Shaping a minibinder against a Pontibacillus DUF1878 protein

The target, a DUF1878 domain-containing protein from Pontibacillus, or possibly one domain of it: MIVKKDHDIETLTFYVQLLMEMKELEKYPFIKMLIAKGVTEKEYQELIMLLSNISEEFEAQKEAGMLDFTGLLIHYAGKLNPKLHPDELMDALIAENRFLEVMIQLKKIRQREDYF

The starting design, a minibinder of 93 residues: DEEFEEELESLLDQLEEIEELLEELEEEEEGTENGEELKQERLLVEQVKKVIKEPTNGMKPNKERFIELIRRFIRMIIRRIARIIRRIEEEEQ

Predicted structure:
Amino acid sequence: MIVKKDHDIETLTFYVQLLMEMKELEKYPFIKMLIAKGVTEKEYQELIMLLSNISEEFEAQKEAGMLDFTGLLIHYAGKLNPKLHPDELMDALIAENRFLEVMIQLKKIRQREDYF
Amino acid sequence: DEEFEEELESLLDQLEEIEELLEELEEEEEGTENGEELKQERLLVEQVKKVIKEPTNGMKPNKERFIELIRRFIRMIIRRIARIIRRIEEEEQ
């Protein structure tokens, strides 16, 4: 724990704002997004669970020989926390090499004209 | 919230009707390339039905986005089915 226990919410918010302005954070767009959108720890845990389930489904569907992952995109985008935009999150995850293969595949599907 | 659940039930009913149609066409086209294509479409419909039926673990999704995604999926599937049916009819000529 870096911050003293007796700091109030306003001071902690100011410290977070200072950290958010650091150029090194530009390498971490997913982390920045979580902070900027006010994602709570519980919401983060639920997000990681969703993304892990999506990734496991993707691997299972590939092994089963599926070629069309549109249902997986609907699962991801349809169940995503309303604080987050699916396209922005995909880009942020890809930039940090998180869930990379499935997110690249979903991004390809998202770019097809008949869905979006 | 009741309106959202009613809309999901309506969409699920539509997907079940589509699934039944795909099953019938798949049986008629058993062993053909058309039949294999119809099977893939049916599996996709089954997957989307499963997503609709999954409970939300305390966090509510974006309701309007979810509904619109499902509506777009239904439109896409109907167009694909229509294309396959036309192909089958042409092959029977």

The site centres on a target helix running through Thr70, Ile74, Ala77, Gly78 and Lys79, with the loops on either side and Tyr115 and Phe116 at the chain's end. The binder meets it with its second and third helices and the loop between them. All structures and outcomes here are predicted by computation, and none has been checked by experiment. Each trial mutates the best design so far, called the template, and is compared with it.

1. What happens on changing the binder's arginine 79 to tyrosine, when the arginine only grazes the target's Asp114? The modelled interface deteriorates sharply. Tyr79 finds no lasting partner, and the binder's Leu69 loses the target's Phe116. A positive charge near the aspartate may matter, but so faint a contact hardly explains the size of the loss.

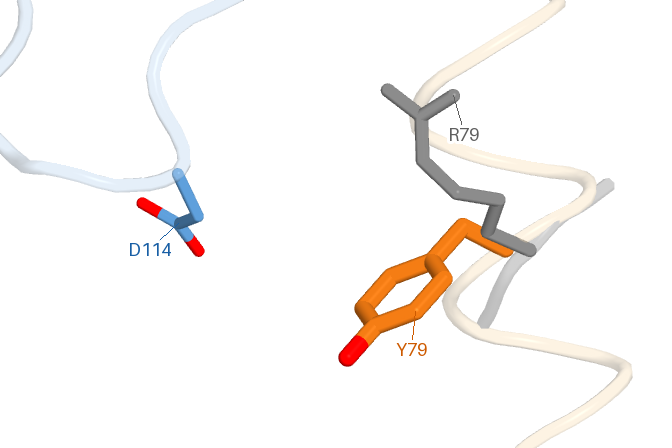
Arginine 79 to tyrosine near the target's Asp114, with the old side chain in gray, the new in orange and target residues in blue. Throughout, dashed lines are the polar contacts of just the one model drawn; some don't hold up in repeat predictions, and the text doesn't count them.

2. Leu69 rests on the target's Ala77 and Phe116, and Arg72 on its Tyr115. What comes of leucine 69 to phenylalanine with arginine 72 to leucine? The result is a large deterioration of the modelled interface. Leu72 keeps Tyr115, but Phe69 trades Phe116 for the target's Leu73 and Arg110, and the binder's Glu54 and Arg65 lose hydrogen bonds. The bulkier ring may shift the helix, though either mutation could be responsible.

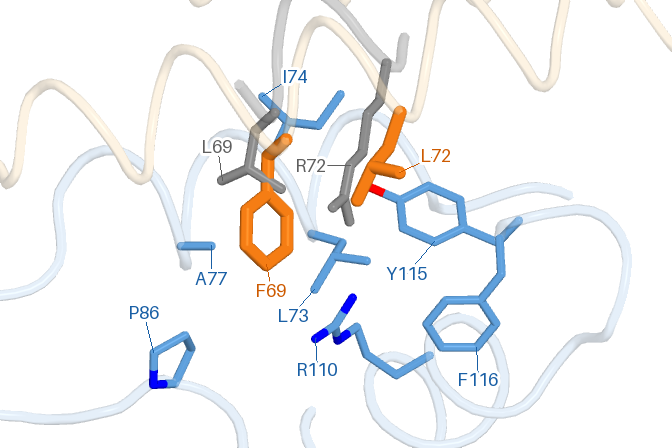
Leucine 69 to phenylalanine and arginine 72 to leucine, with the target's Leu73, Ala77, Arg110, Tyr115 and Phe116.

3. How does phenylalanine 73 to histidine fare, at a position lying against the target's Thr70, Ile74 and Tyr115? The modelled interface deteriorates severely. Of these partners His73 retains only Ile74, and new contacts from the binder's Gln40 and Leu43 do not compensate. A smaller, polar ring probably covers this largely nonpolar patch poorly.

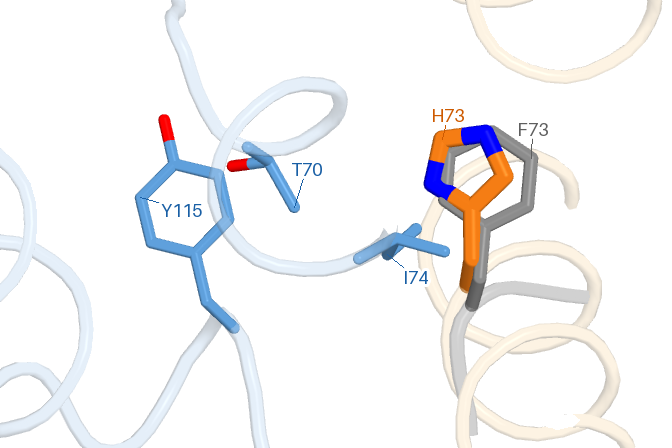
Phenylalanine 73 to histidine, with the target's Thr70, Ile74 and Tyr115.

4. Val51 touches the target's His75 and makes a backbone hydrogen bond with its Lys79, while Arg80 forms a salt bridge to its Asp68 and sits near its like-charged Arg112. What follows from valine 51 to tyrosine with arginine 80 to asparagine? Here the modelled interface deteriorates. Tyr51 adds a hydrogen bond to the target's Glu57 and reaches Gly71, but Asn80 holds nothing. Losing the salt bridge may outweigh these gains, or the tyrosine may itself crowd its neighbours.

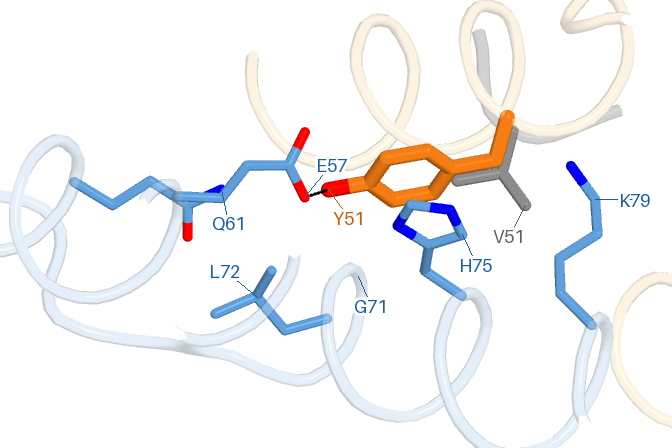
Valine 51 to tyrosine, with the target's Glu57, Gly71, His75 and Lys79.

5. Arg65 hydrogen-bonds to the target backbone at Ala77, Leu80 and Leu84 and leans on Pro86. What if arginine 65 to aspartate accompanies valine 51 to serine, beside the target's His75 and Lys79? A steep deterioration of the modelled interface follows. Asp65 exchanges that whole network for a salt bridge to the target's Arg110, and position 51 loses its backbone bond. Aspartate cannot donate hydrogen bonds to backbone carbonyls, a likely cause, although the serine may contribute.

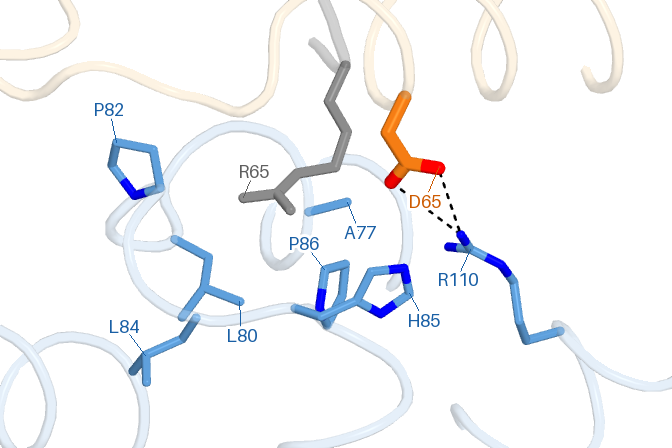
Arginine 65 to aspartate, with the target's Ala77, Leu80, Leu84, Pro86 and Arg110.

6. In the binder's loop, Met59 lies against the target's Glu46 and Asn81, while Ile67 in the third helix has no regular partner on the target. What do methionine 59 to valine and isoleucine 67 to leucine do? The modelled interface improves, and both enter the template. Val59 touches the target's Glu43 and Pro82 and makes a backbone hydrogen bond with Glu46, while Leu67 stays out of contact. The shorter valine may let the loop settle closer, though leucine could also help by favoring the helix.

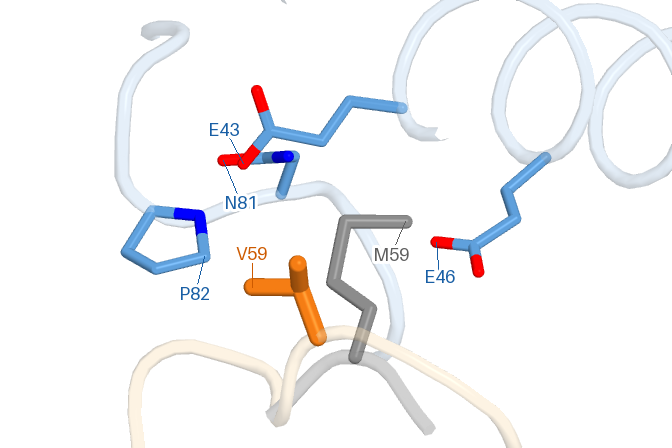
Methionine 59 to valine, with the target's Glu43, Glu46, Asn81 and Pro82.

7. With Val51 against the target's His75 and Lys79, and Phe66 over its Gly78, what is the effect of valine 51 to tyrosine plus phenylalanine 66 to leucine? The pair makes the modelled interface deteriorate. Tyr51 hydrogen-bonds to the target's Glu57 and Gln61, but Leu66 only brushes Gly78, and the binder's Gln47, Glu54 and Val59 each lose a contact. Glycine leaves an open surface that a flat ring may cover best, though the tyrosine could share the blame.

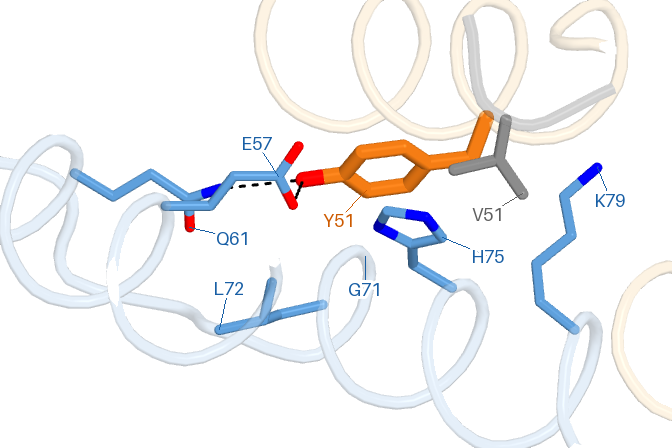
Valine 51 to tyrosine, with the target's Glu57, Gln61, Gly71, His75 and Lys79.

8. Arg72 now lies along the target's Tyr115 and Phe116. Does arginine 72 to lysine make a difference? The modelled interface is essentially unchanged, and the template stays. Lys72 keeps both partners, suggesting that either long, positive side chain can lie against these rings. The hydrogen bond from the binder's Glu54 to the target's His75 disappears at little apparent cost.

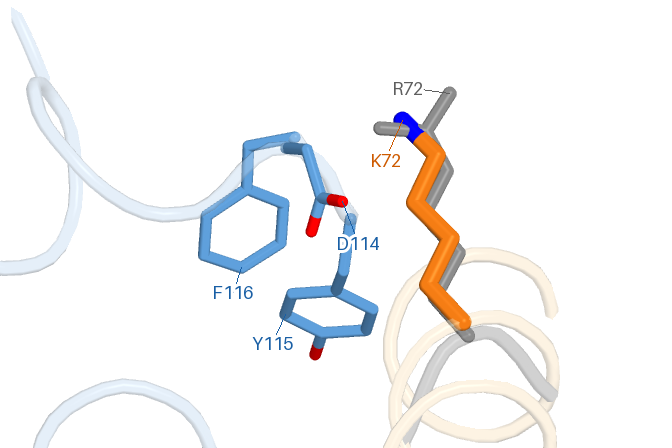
Arginine 72 to lysine, with the target's Asp114, Tyr115 and Phe116.

9. What about phenylalanine 66 to histidine alone, on top of the target's Gly78? The modelled interface deteriorates. His66 still covers the glycine, but the neighbouring Arg65 loses its bond to the target's Leu80 backbone. Taken with the leucine variant, this suggests the spot prefers a side chain that is both broad and nonpolar.

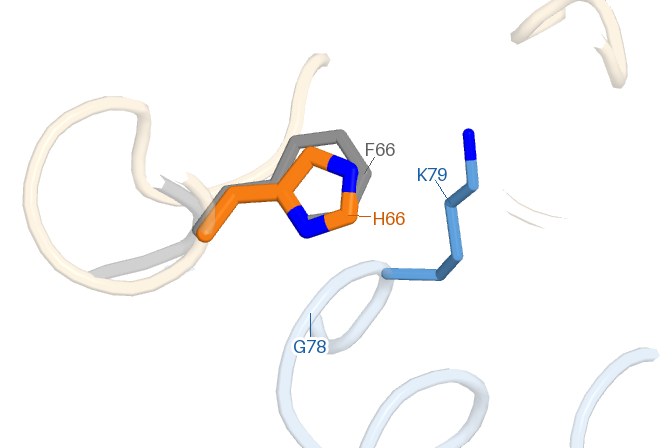
Phenylalanine 66 to histidine, with the target's Gly78 and Lys79.

10. Arg65 holds the target backbone around Leu80, and Phe73 sits on the target's Thr70 and Ile74. Where do arginine 65 to histidine and phenylalanine 73 to tyrosine lead? They lead to a deterioration of the modelled interface. His65 merely skims Ala77 and Gly78, and Tyr73 loses Thr70. Histidine probably lacks arginine's reach, and the tyrosine hydroxyl may suit the nonpolar patch poorly, but the two effects cannot be separated.

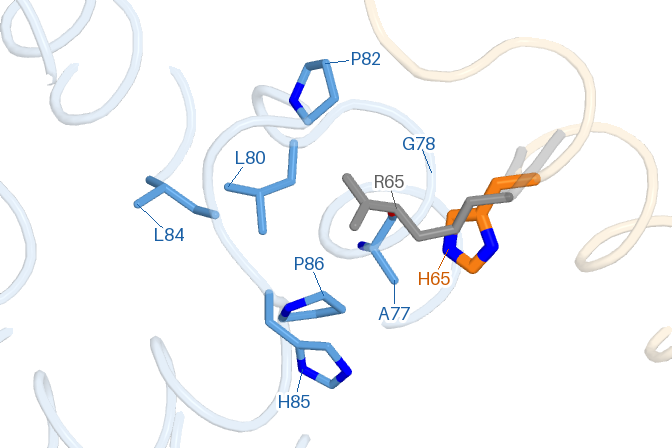
Arginine 65 to histidine, with the target's Ala77, Gly78, Leu80, Leu84 and Pro86.

11. Leu44 touches the target's Thr70, and Arg80 pairs with its Asp68. How does the design respond to leucine 44 to histidine with arginine 80 to asparagine? Its modelled interface deteriorates greatly. His44 leaves Thr70 and hydrogen-bonds to the Asp68 backbone, while Asn80 again has no steady partner. The new bond seems a poor exchange for nonpolar packing and a salt bridge, although Asn80 has not been tried alone.

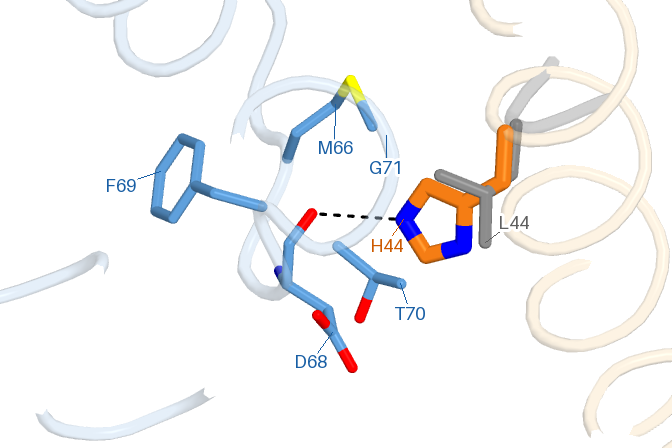
Leucine 44 to histidine, with the target's Met66, Asp68 and Thr70.

12. Gln47 hydrogen-bonds to the target's Gln61 and touches Gly71, while Glu54 bonds to its His75 and, through the backbone, Lys79. What results from glutamine 47 to glutamate with glutamate 54 to methionine? The modelled interface improves, and both mutations are carried forward. Glu47 keeps the Gln61 bond and reaches the target's Met66, and Met54 lies against His75. The binder's Gln40 engages the target loop from Gly65 to Leu67, while Arg65 loses its bonds to Leu80 and Leu84. Closer packing along this edge may explain the gain, which cannot be assigned to either mutation.

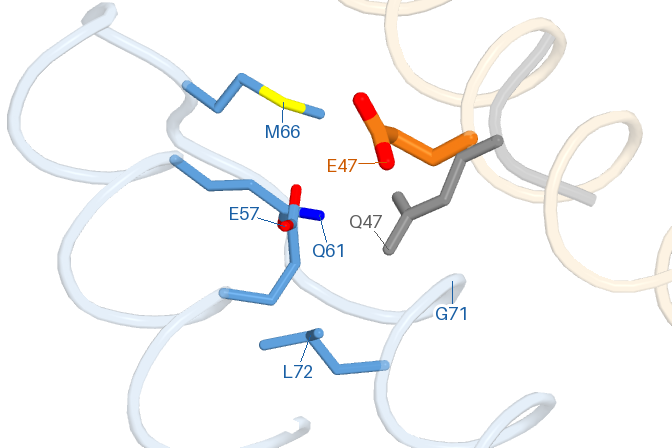
Glutamine 47 to glutamate, with the target's Gln61, Met66 and Gly71.

13. The binder's last residue makes no lasting contact with the target, so what does glutamine 93 to asparagine do? The modelled interface holds about level, and the template keeps its glutamine. Asn93 is just as detached, as might be expected of a conservative change away from the site.

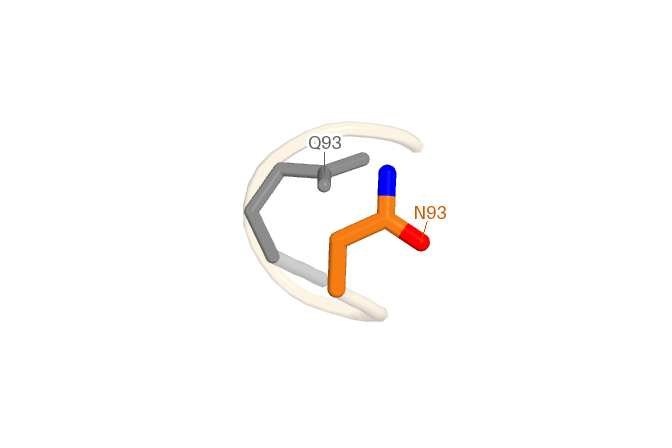
Glutamine 93 to asparagine, with no target residue near enough to be drawn.

14. Glu47 meets the target's Gln61 and Met66, and Leu69 its Ile74, Ala77 and Phe116. What happens with glutamate 47 to proline and leucine 69 to asparagine? The modelled interface deteriorates drastically, and the binder can no longer be placed reliably on the target. With no contacts to read, chemistry suggests two causes: proline disrupts helices, and asparagine puts a polar group among nonpolar neighbours.

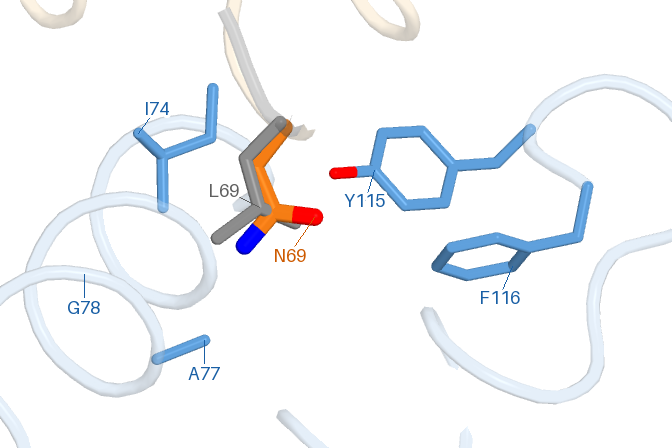
Leucine 69 to asparagine, with the target's Ile74, Ala77 and Phe116.

15. Pro61, in the binder's loop, rests on the target's Lys79. How does proline 61 to isoleucine turn out? The modelled interface improves, and the mutation joins the template. Ile61 keeps the same partner, while the binder's Val59 swaps its backbone bond with the target's Glu46 for packing. These contacts explain little. Isoleucine may fit the lysine's carbon chain better, or removing proline may let the loop relax.

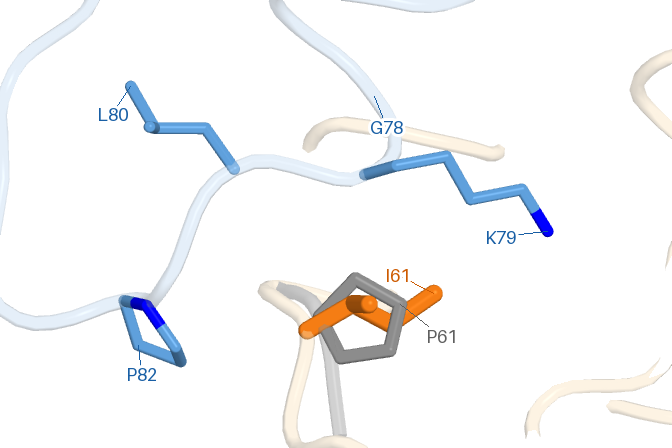
Proline 61 to isoleucine, with the target's Gly78, Lys79, Leu80 and Pro82.

16. In this template Arg65 bonds to the target's Leu84 backbone and touches Pro86, and Leu69 sits on its Ala77 and Phe116. What do arginine 65 to lysine and leucine 69 to phenylalanine bring? The modelled interface deteriorates. Phe69 adds the target's Ile74 and Gly78, but Lys65 finds no stable hold. Charge alone may not replace arginine's forked, hydrogen-bonding tip, though the larger ring at 69 could also be at fault.

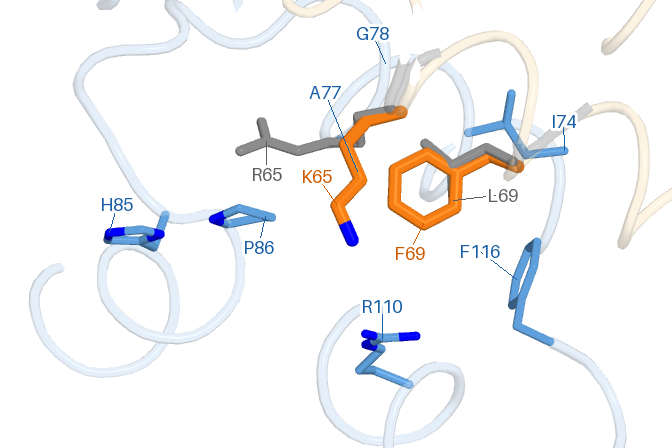
Arginine 65 to lysine and leucine 69 to phenylalanine, with the target's Ile74, Ala77, Gly78, Pro86 and Phe116.

The best design overall comes from trial 15 and carries Glu47, Met54, Val59, Ile61 and Leu67. Its modelled interface is confidently predicted and greatly improved over the start.

Its sequence: DEEFEEELESLLDQLEEIEELLEELEEEEEGTENGEELKQERLLVEEVKKVIKMPTNGVKINKERFLELIRRFIRMIIRRIARIIRRIEEEEQ

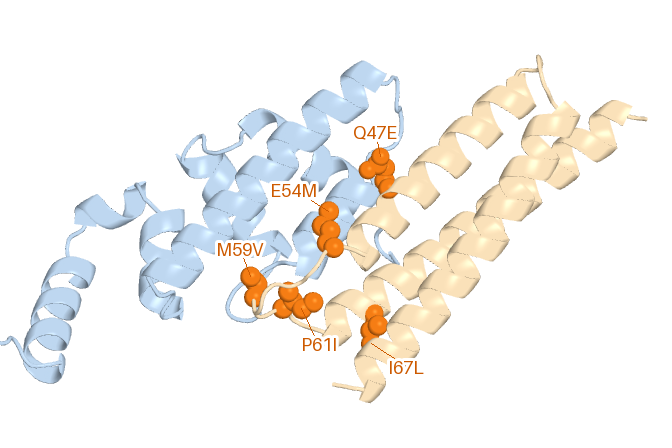
The final complex, with the target in pale blue, the binder in pale orange and the side chains that differ from the start as orange spheres.

What does this target want from a binder? The predictions favor a nonpolar centre, with the binder's Phe73 on the target's Thr70 and Ile74, and Phe66 over its Gly78. Histidine does worse at either position. Less certainly, because the evidence comes from paired mutations, they favor Leu44, Val51 and Leu69 around that centre, Arg65 reaching the target backbone, and Arg80 opposite the target's Asp68. Position 72 accepts arginine or lysine against the target's terminal rings, and position 79 prefers arginine to tyrosine.

The predicted gains come mainly around the binder's loop and second helix: isoleucine at 61 against the target's Lys79, Val59 together with Leu67, and Glu47 together with Met54. The predictions argue against polar groups in the centre, proline within a contacting helix, and giving up established contacts for new ones nearby.